# Reshaping a minibinder for a MOSC domain protein

The target is a MOSC domain-containing protein from the Terrabacteria group.

Target sequence: MAQGWVEGIFICPTASMPMISLDAVRAIAGEGLEGDRYQKGIGFYSDGQDGRQLTLIEVEDLEQLESTYNVSLAQHECRRNLVTRGIRLPDLIGKRFQVGNVTCLGIRMCPPCNHLEELTRPGPLRGLARSGGIRAHILTDGVIHVGDQVIGDW

Starting minibinder: MNEYQRLAEIGREADRALWKIYDEYFREFFRYKELLKRAGGDEAERARIKIAEYGAALHMMENILDIINPFIIMNIFRGEEAEAAARQ

Here is the predicted structure of the unmutated complex.
Amino acid sequence: MAQGWVEGIFICPTASMPMISLDAVRAIAGEGLEGDRYQKGIGFYSDGQDGRQLTLIEVEDLEQLESTYNVSLAQHECRRNLVTRGIRLPDLIGKRFQVGNVTCLGIRMCPPCNHLEELTRPGPLRGLARSGGIRAHILTDGVIHVGDQVIGDW
Amino acid sequence: MNEYQRLAEIGREADRALWKIYDEYFREFFRYKELLKRAGGDEAERARIKIAEYGAALHMMENILDIINPFIIMNIFRGEEAEAAARQ
Repeated sequence: MAQGWVEGIFICPTASMPMISLDAVRAIAGEGLEGDRYQKGIGFYSDGQDGRQLTLIEVEDLEQLESTYNVSLAQHECRRNLVTRGIRLPDLIGKRFQVGNVTCLGIRMCPPCNHLEELTRPGPLRGLARSGGIRAHILTDGVIHVGDQVIGDW
Repeated sequence: MNEYQRLAEIGREADRALWKIYDEYFREFFRYKELLKRAGGDEAERARIKIAEYGAALHMMENILDIINPFIIMNIFRGEEAEAAARQ
């Protein structure tokens, strides 16, 4: 059974602005995290299979980015909603998983984007190409807190 | 600069240009959503139409960005392979 925890929570109300760090956030089923730009309305036009409601990345992938590629990228800079520790997020693709009391569905790998490099520094696009985290859907309402367990195969 | 590196740079420029348009459209989308909170009658109906138009456009731009990024990544890797081959 895969288990980890939420180490950081971030939202981006506007696509090109810095991420906002939170200690807790409301997760809204079918929409996203409260205040994030996808929750603010764009998700309605999703076909429900693109996974844009929620993004997650392992802190271990950020550590590997630094150790392997000498690129330092802070958790708040990685442009992901949830930063996790202790769980292999790709193993959750196609599966339901819990974040605290919130049920999610892993959809697919979340590739790094050029926009991330434009907003931060060169390197993440190459260095996270195979390890940029995952996209997920939110299936149930709830509040996610830093420190919440992330549990696969509930 | 080899041909793959040039293609990656073209992709980066396209991505950058599209994000500028995206940011403009997101501002308008959000503006009409705020307007709808206070509008009634014909004004509300017009706002709903604009929200739908901007929302559809934003969704399409996200789909295009999801095409552009793998193109950029692929050409970065191909460029590295070409440089390695040229050094042999």

All structures here are computed models of the binder with its target, and all binding outcomes are predicted from them, not measured.

## Along the two binder helices

Round 1. What happens if the binder's second helix takes I76L and E80M?

Result: The variant ranks far worse, so the starting design remains the current lead. Ile76 rests on the target's Leu125 and Arg126, and Glu80 forms a salt bridge with that arginine. Methionine cannot replace the charge, a plausible cost, but the variant has no reliable modelled pose in which to check this.

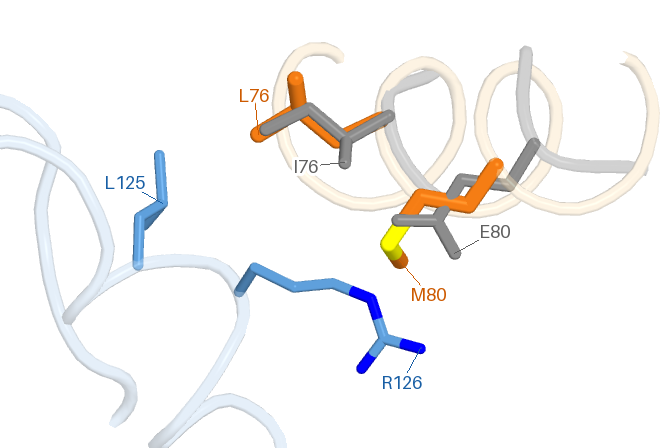
I76L and E80M overlaid on the earlier pose near target Leu125 and Arg126, with old side chains gray, new ones orange and target residues blue. These views use one predicted model apiece and draw its polar contacts as dashes; some don't hold up in repeat predictions, and the text doesn't count them.

Round 2. How do A52Y and N63D fare, earlier in the same helix?

Result: Predicted binding is essentially unchanged, and neither is kept. Where Ala52 only grazes the target's Tyr45, Tyr52 packs against it and makes a backbone hydrogen bond. Asp63 turns a hydrogen bond to target Arg52 into a salt bridge, while binder His59 loses contact with target Ser46. New contacts need not bring a net gain.

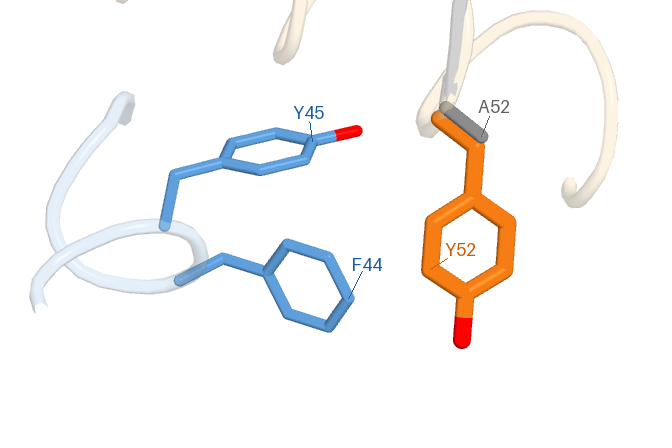
A52Y beside target Phe44 and Tyr45.

Round 3. What about K33Q in the first helix with H59I in the second?

Result: This pair ranks better and becomes the current lead. Lys33 hardly reaches the target's Lys40, whereas Gln33 hydrogen-bonds to its backbone. Ile59 keeps histidine's packing on target Tyr45 and Ser46 and adds Ile42. Binder Phe29 and Ala52 also gain packing on this patch. Less repulsion between lysines or a snugger nonpolar fit could explain the gain.

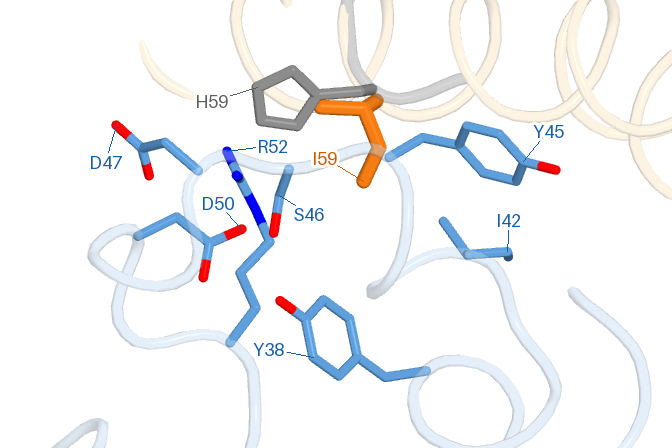
H59I among target Ile42, Tyr45, Ser46 and Arg52.

## Around target Arg37 and Asn114

Round 4. What follows from placing glutamates in the first helix, with D23E and F26E?

Result: Predicted binding is improved, and both substitutions are carried forward. Glu23 retains the hydrogen bond to target Ser16 and adds packing there. Like the phenylalanine before it, Glu26 lies against target Thr14, Ala15 and Ile42, but it also hydrogen-bonds to the Ala15 backbone and forms a salt bridge with Arg37. A carboxylate seems to suit this partly polar site, though either substitution may contribute.

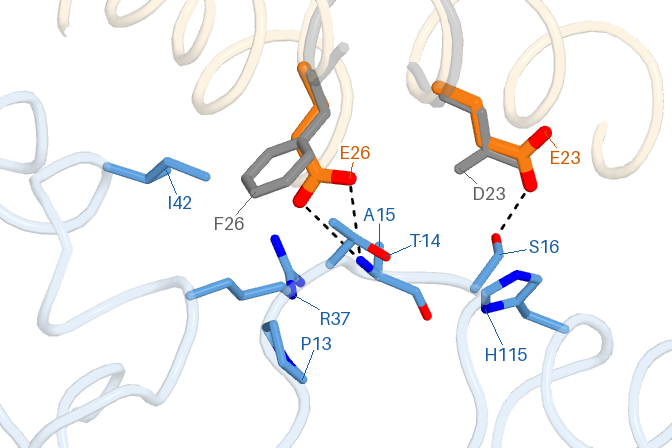
F26E and D23E with target Thr14, Ala15, Ser16, Arg37 and Ile42.

Round 5. Where do E62L and I76T, both in the second helix, leave the design?

Result: They are expected to reduce affinity sharply and are dropped. Leu62 still touches target Arg52 but cannot make glutamate's salt bridges to it and to Arg37. The smaller Thr76 loses isoleucine's hold on target Leu125 and Arg126. Charge pairing and packing disappear together, so their costs cannot be separated.

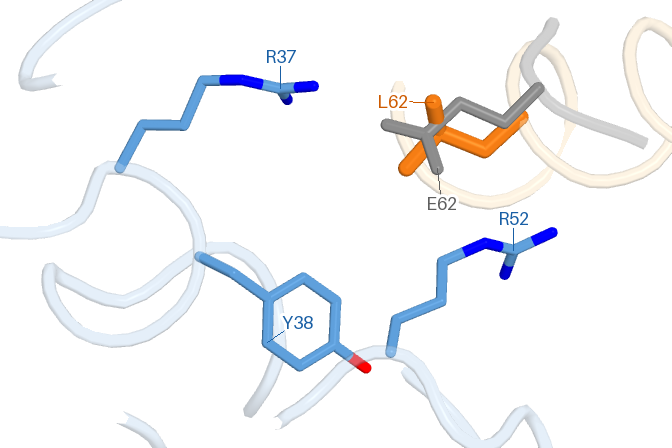
E62L near target Arg37, Tyr38 and Arg52.

Round 6. Suppose the first helix takes F29V and the second I72K: what then?

Result: The pair is predicted to be severely damaging, and the current lead stands. In the lead, Phe29 covers target Gly41, Ile42 and Tyr45, while Ile72 meets target Asn114 and Leu125. The variant cannot be placed with confidence. Valine may be too short, or lysine's charge may be unwelcome in a packed site.

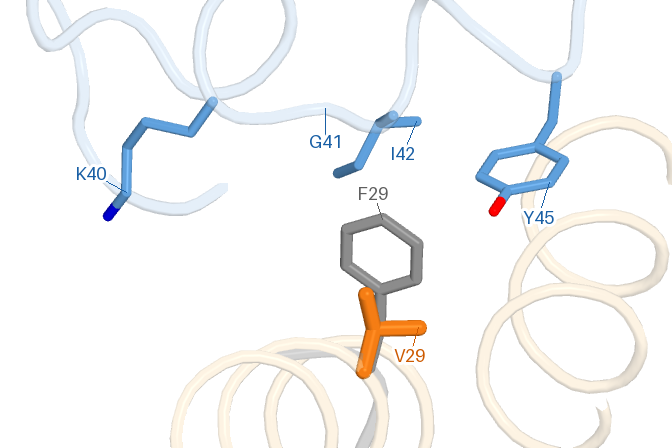
F29V superimposed on the earlier pose, with target Gly41, Ile42 and Tyr45.

Round 7. How does the first helix respond to R12S and E26I?

Result: Predicted binding is greatly reduced, so both are discarded. Arg12 hydrogen-bonds to target Asn114 and pairs with Glu117, while binder Glu26 engages target Arg37 and the Ala15 backbone. No dependable pose emerges, but neither replacement has the charge to preserve those salt bridges.

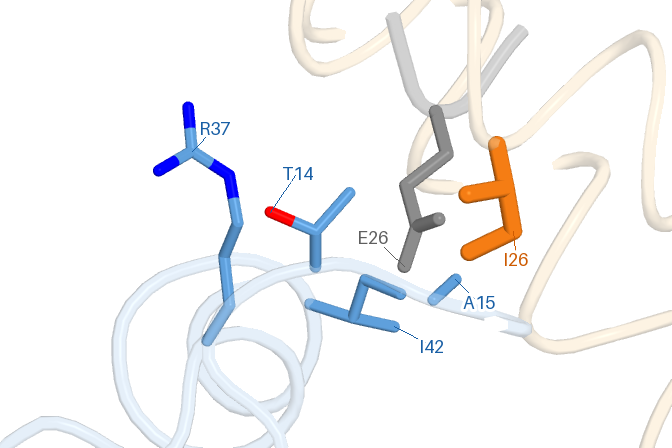
E26I with target Thr14, Ala15, Arg37 and Ile42.

Round 8. What do R16K and E23Y do on that same helix?

Result: The design ranks about the same and is not adopted. Lys16 touches target Glu118 without arginine's salt bridge. Tyr23 trades glutamate's hydrogen bond to target Ser16 for one to His115, and packs against both residues and Ala15. Loss and gain may cancel, or both may be small.

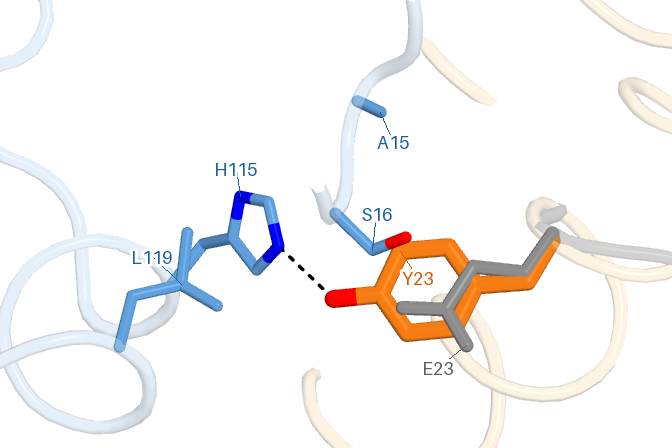
E23Y beside target Ala15, Ser16 and His115.

Round 9. And if E26V is combined with N69H in the second helix?

Result: The variant falls far down the ranking and is set aside. Asn69 sits against target Cys113 and hydrogen-bonds to the Asn114 backbone, a fit that bulkier histidine might disturb. Val26 cannot reproduce glutamate's polar bonds to target Arg37 and Ala15. With the variant's placement uncertain, both explanations are inferences.

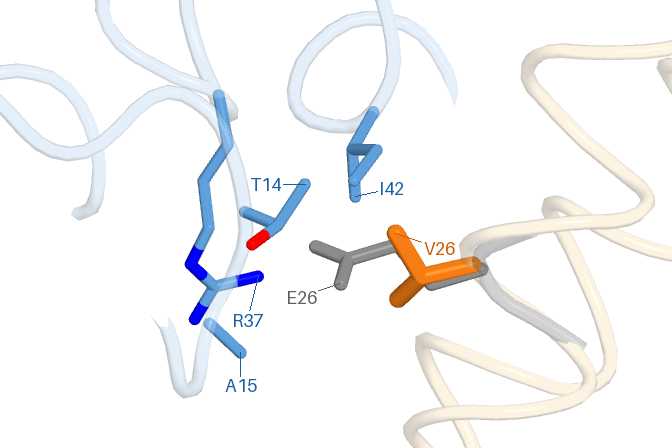
E26V overlaid on the earlier pose near target Thr14, Ala15, Arg37 and Ile42.

## The patch around target Tyr45

Round 10. What comes of Q33Y in the first helix and I51L in the second?

Result: Both are predicted to be tolerated, with no gain to displace the current lead. Tyr33 packs against target Lys40 instead of hydrogen-bonding to its backbone, and Leu51 only brushes target Tyr45, where isoleucine packs. Neither original contact appears essential.

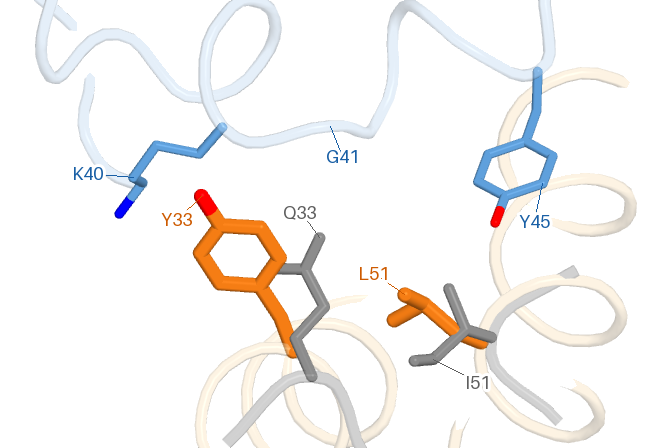
Q33Y and I51L with target Lys40, Gly41 and Tyr45.

Round 11. How about Y22V in the first helix together with I59N?

Result: Predicted binding holds about level, and the lead is unchanged. Val22 gives up tyrosine's packing on target Ala15 and Arg37 and its hydrogen bond to that arginine. Asn59 stays against target Tyr45 and Ser46, adding hydrogen bonds to the Tyr45 backbone and Arg52, while binder Glu62 loses its bridge to that arginine. The new bonds may offset the losses.

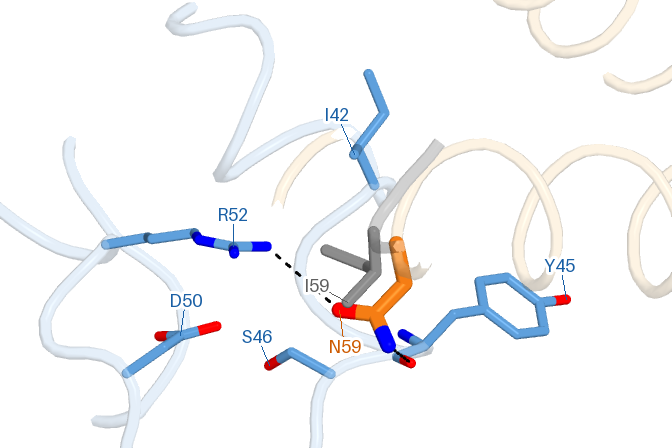
I59N among target Tyr45, Ser46 and Arg52.

Round 12. What if one side chain shrinks and another grows, with R12A and A56Y?

Result: Affinity is expected to stay much the same, and neither is retained. Ala12 loses arginine's bonds to target Asn114 and Glu117. On the second helix, Tyr56 packs against target Tyr45, which alanine scarcely reaches. Unless that packing compensates, Arg12 looks dispensable, which points toward E26I as the likelier problem in round 7.

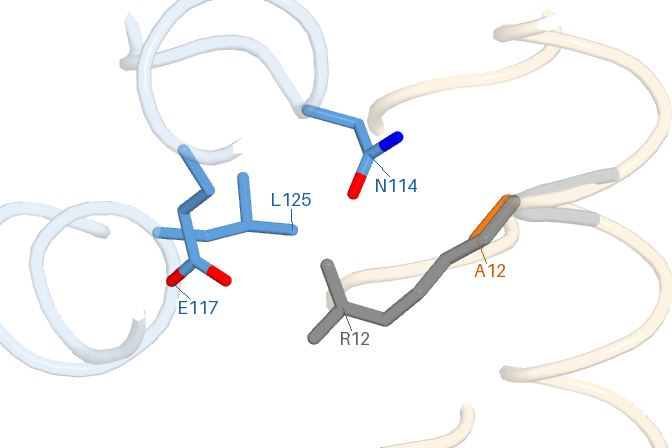
R12A near target Asn114, Glu117 and Leu125.

Round 13. What is the effect of F29L with D66N in the second helix?

Result: The pair ranks worse and is left behind. Leu29 does not maintain phenylalanine's contacts with target Gly41, Ile42 and Tyr45, and nearby packing shifts. Asp66, only marginally touching target Arg52 and Arg135 in the current lead, becomes an asparagine with no lasting contact. Alongside round 6, this suggests that the ring at binder position 29 matters, although neither round isolates it.

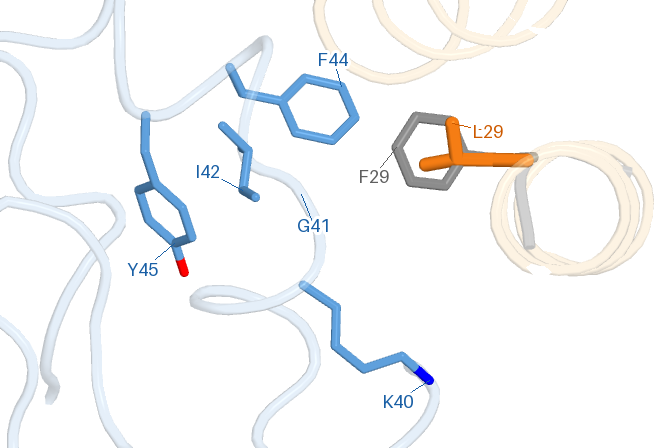
F29L beside target Gly41, Ile42 and Tyr45.

## The target's arginines and their surroundings

Round 14. How do I72R and E80D play out toward the end of the second helix?

Result: A large loss of affinity is predicted, and the current lead stays. Arg72 brings charge to where isoleucine packs on target Asn114 and Leu125, as lysine does in round 6. Asp80 keeps glutamate's charge but has less reach toward target Arg126. Either could be responsible, and there is no trustworthy pose to consult.

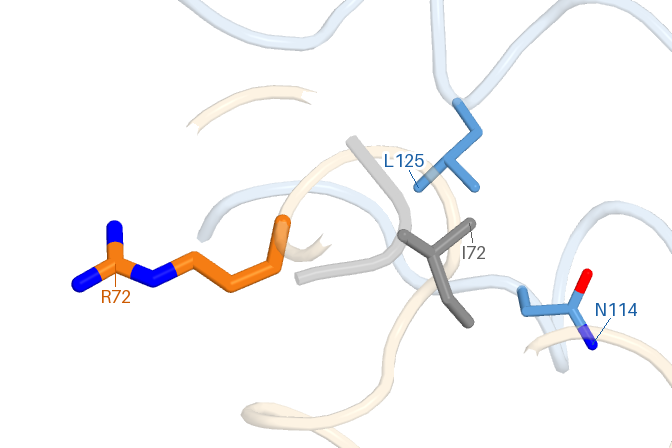
I72R superimposed on the earlier pose, with target Asn114 and Leu125.

Round 15. What do Y22M and D66E bring?

Result: They are expected to enhance affinity, and the variant becomes the current lead. Where aspartate makes only glancing contact, Glu66 forms salt bridges with target Arg52 and Arg108. Met22 loses tyrosine's hydrogen bond and packing around target Arg37, and binder Glu62 lets go of target Arg52. Glutamate's longer reach is a plausible source of the gain, though methionine's share is unknown.

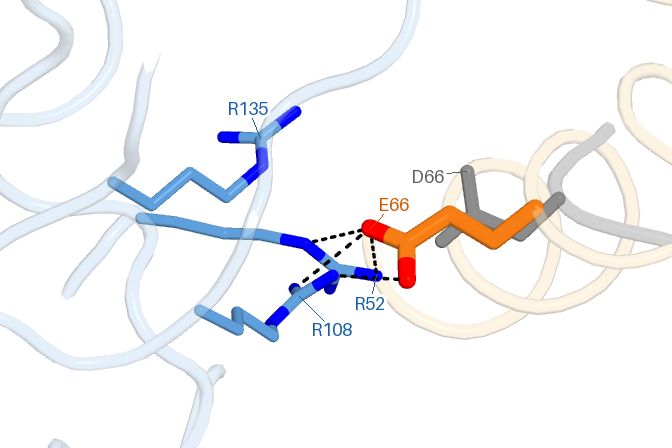
D66E with target Arg52, Arg108 and Arg135.

Round 16. What happens with nonpolar side chains in the first helix, R12L and E26I?

Result: The variant ranks far below the lead and is rejected. Its pose is unresolved, but Leu12 cannot pair with target Glu117, nor Ile26 with target Arg37. Every variant with valine or isoleucine at binder position 26 fares badly, whatever the accompanying substitution, suggesting that these branched, uncharged side chains fit poorly.

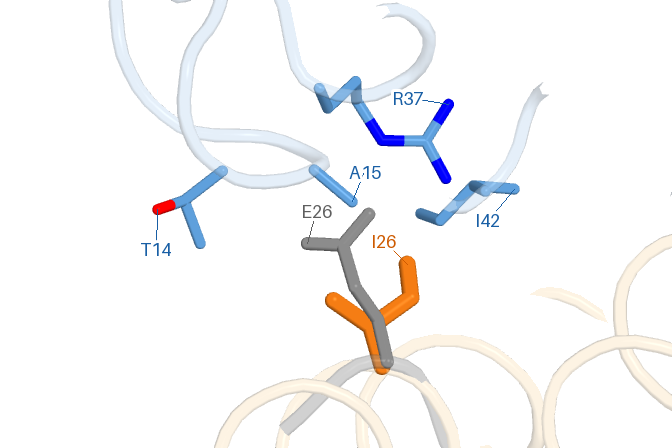
E26I overlaid on the earlier pose beside target Thr14, Ala15, Arg37 and Ile42.

Round 17. How does the second helix take K50R and G55A?

Result: Predicted binding is about the same, so neither is kept. Neither lysine nor arginine at position 50 steadily engages the target. Ala55 packs on target Tyr45, which glycine only skims, while binder Glu26 loses packing on target Thr14, Arg37 and Ile42. Its polar bonds survive, perhaps explaining the tolerance.

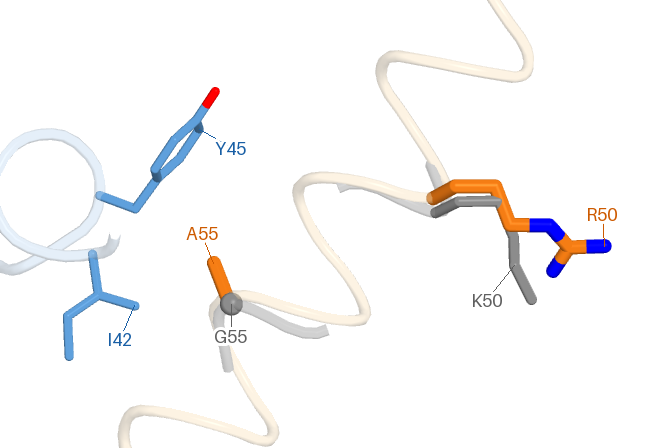
G55A and K50R with target Ile42 and Tyr45.

## The whole interface

The best design comes from round 15. It carries Y22M, D23E, F26E, K33Q, H59I and D66E, ranks far better than the start, and has a confidently modelled interface.

Final sequence: MNEYQRLAEIGREADRALWKIMEEYEREFFRYQELLKRAGGDEAERARIKIAEYGAALIMMENILEIINPFIIMNIFRGEEAEAAARQ

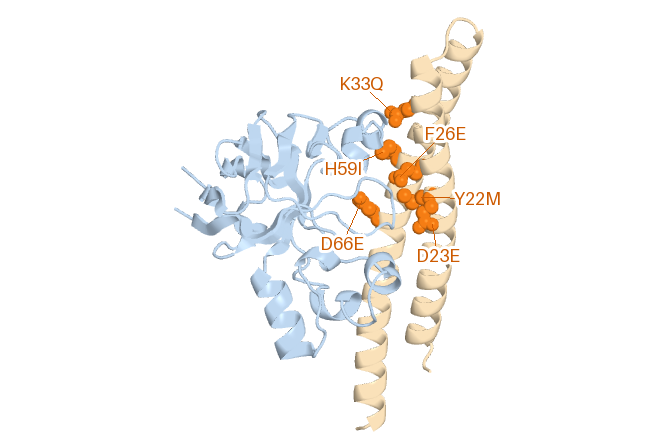
The final complex, with the target pale blue, the binder pale orange and side chains that differ from the start as orange spheres.

What does this target want from a binder? Since substitutions come in pairs, the lesson for each position is an inference. The predictions favor glutamates that reach the target's arginines: binder Glu26 and Glu62 at target Arg37, binder Glu66 at target Arg52 and Arg108, and binder Glu80 at target Arg126.

They also favor nonpolar packing, with the binder's aromatic Phe29 over target Gly41, Ile42 and Tyr45, and binder Ile72, Ile73 and Ile76 along target Asn114, Leu125 and Arg126. A compact polar side chain, binder Asn69, appears to suit the target's Asn114 backbone. Binder positions 12, 16, 22, 23, 33 and 59 allow some variety.

The predictions argue against valine or isoleucine at binder position 26, smaller side chains at 29, positive charge at 72, replacing Ile76, and removing the acids at 62 or 80. Variants that add bulk against target Tyr45 from binder positions 52, 55 or 56 show no predicted advantage.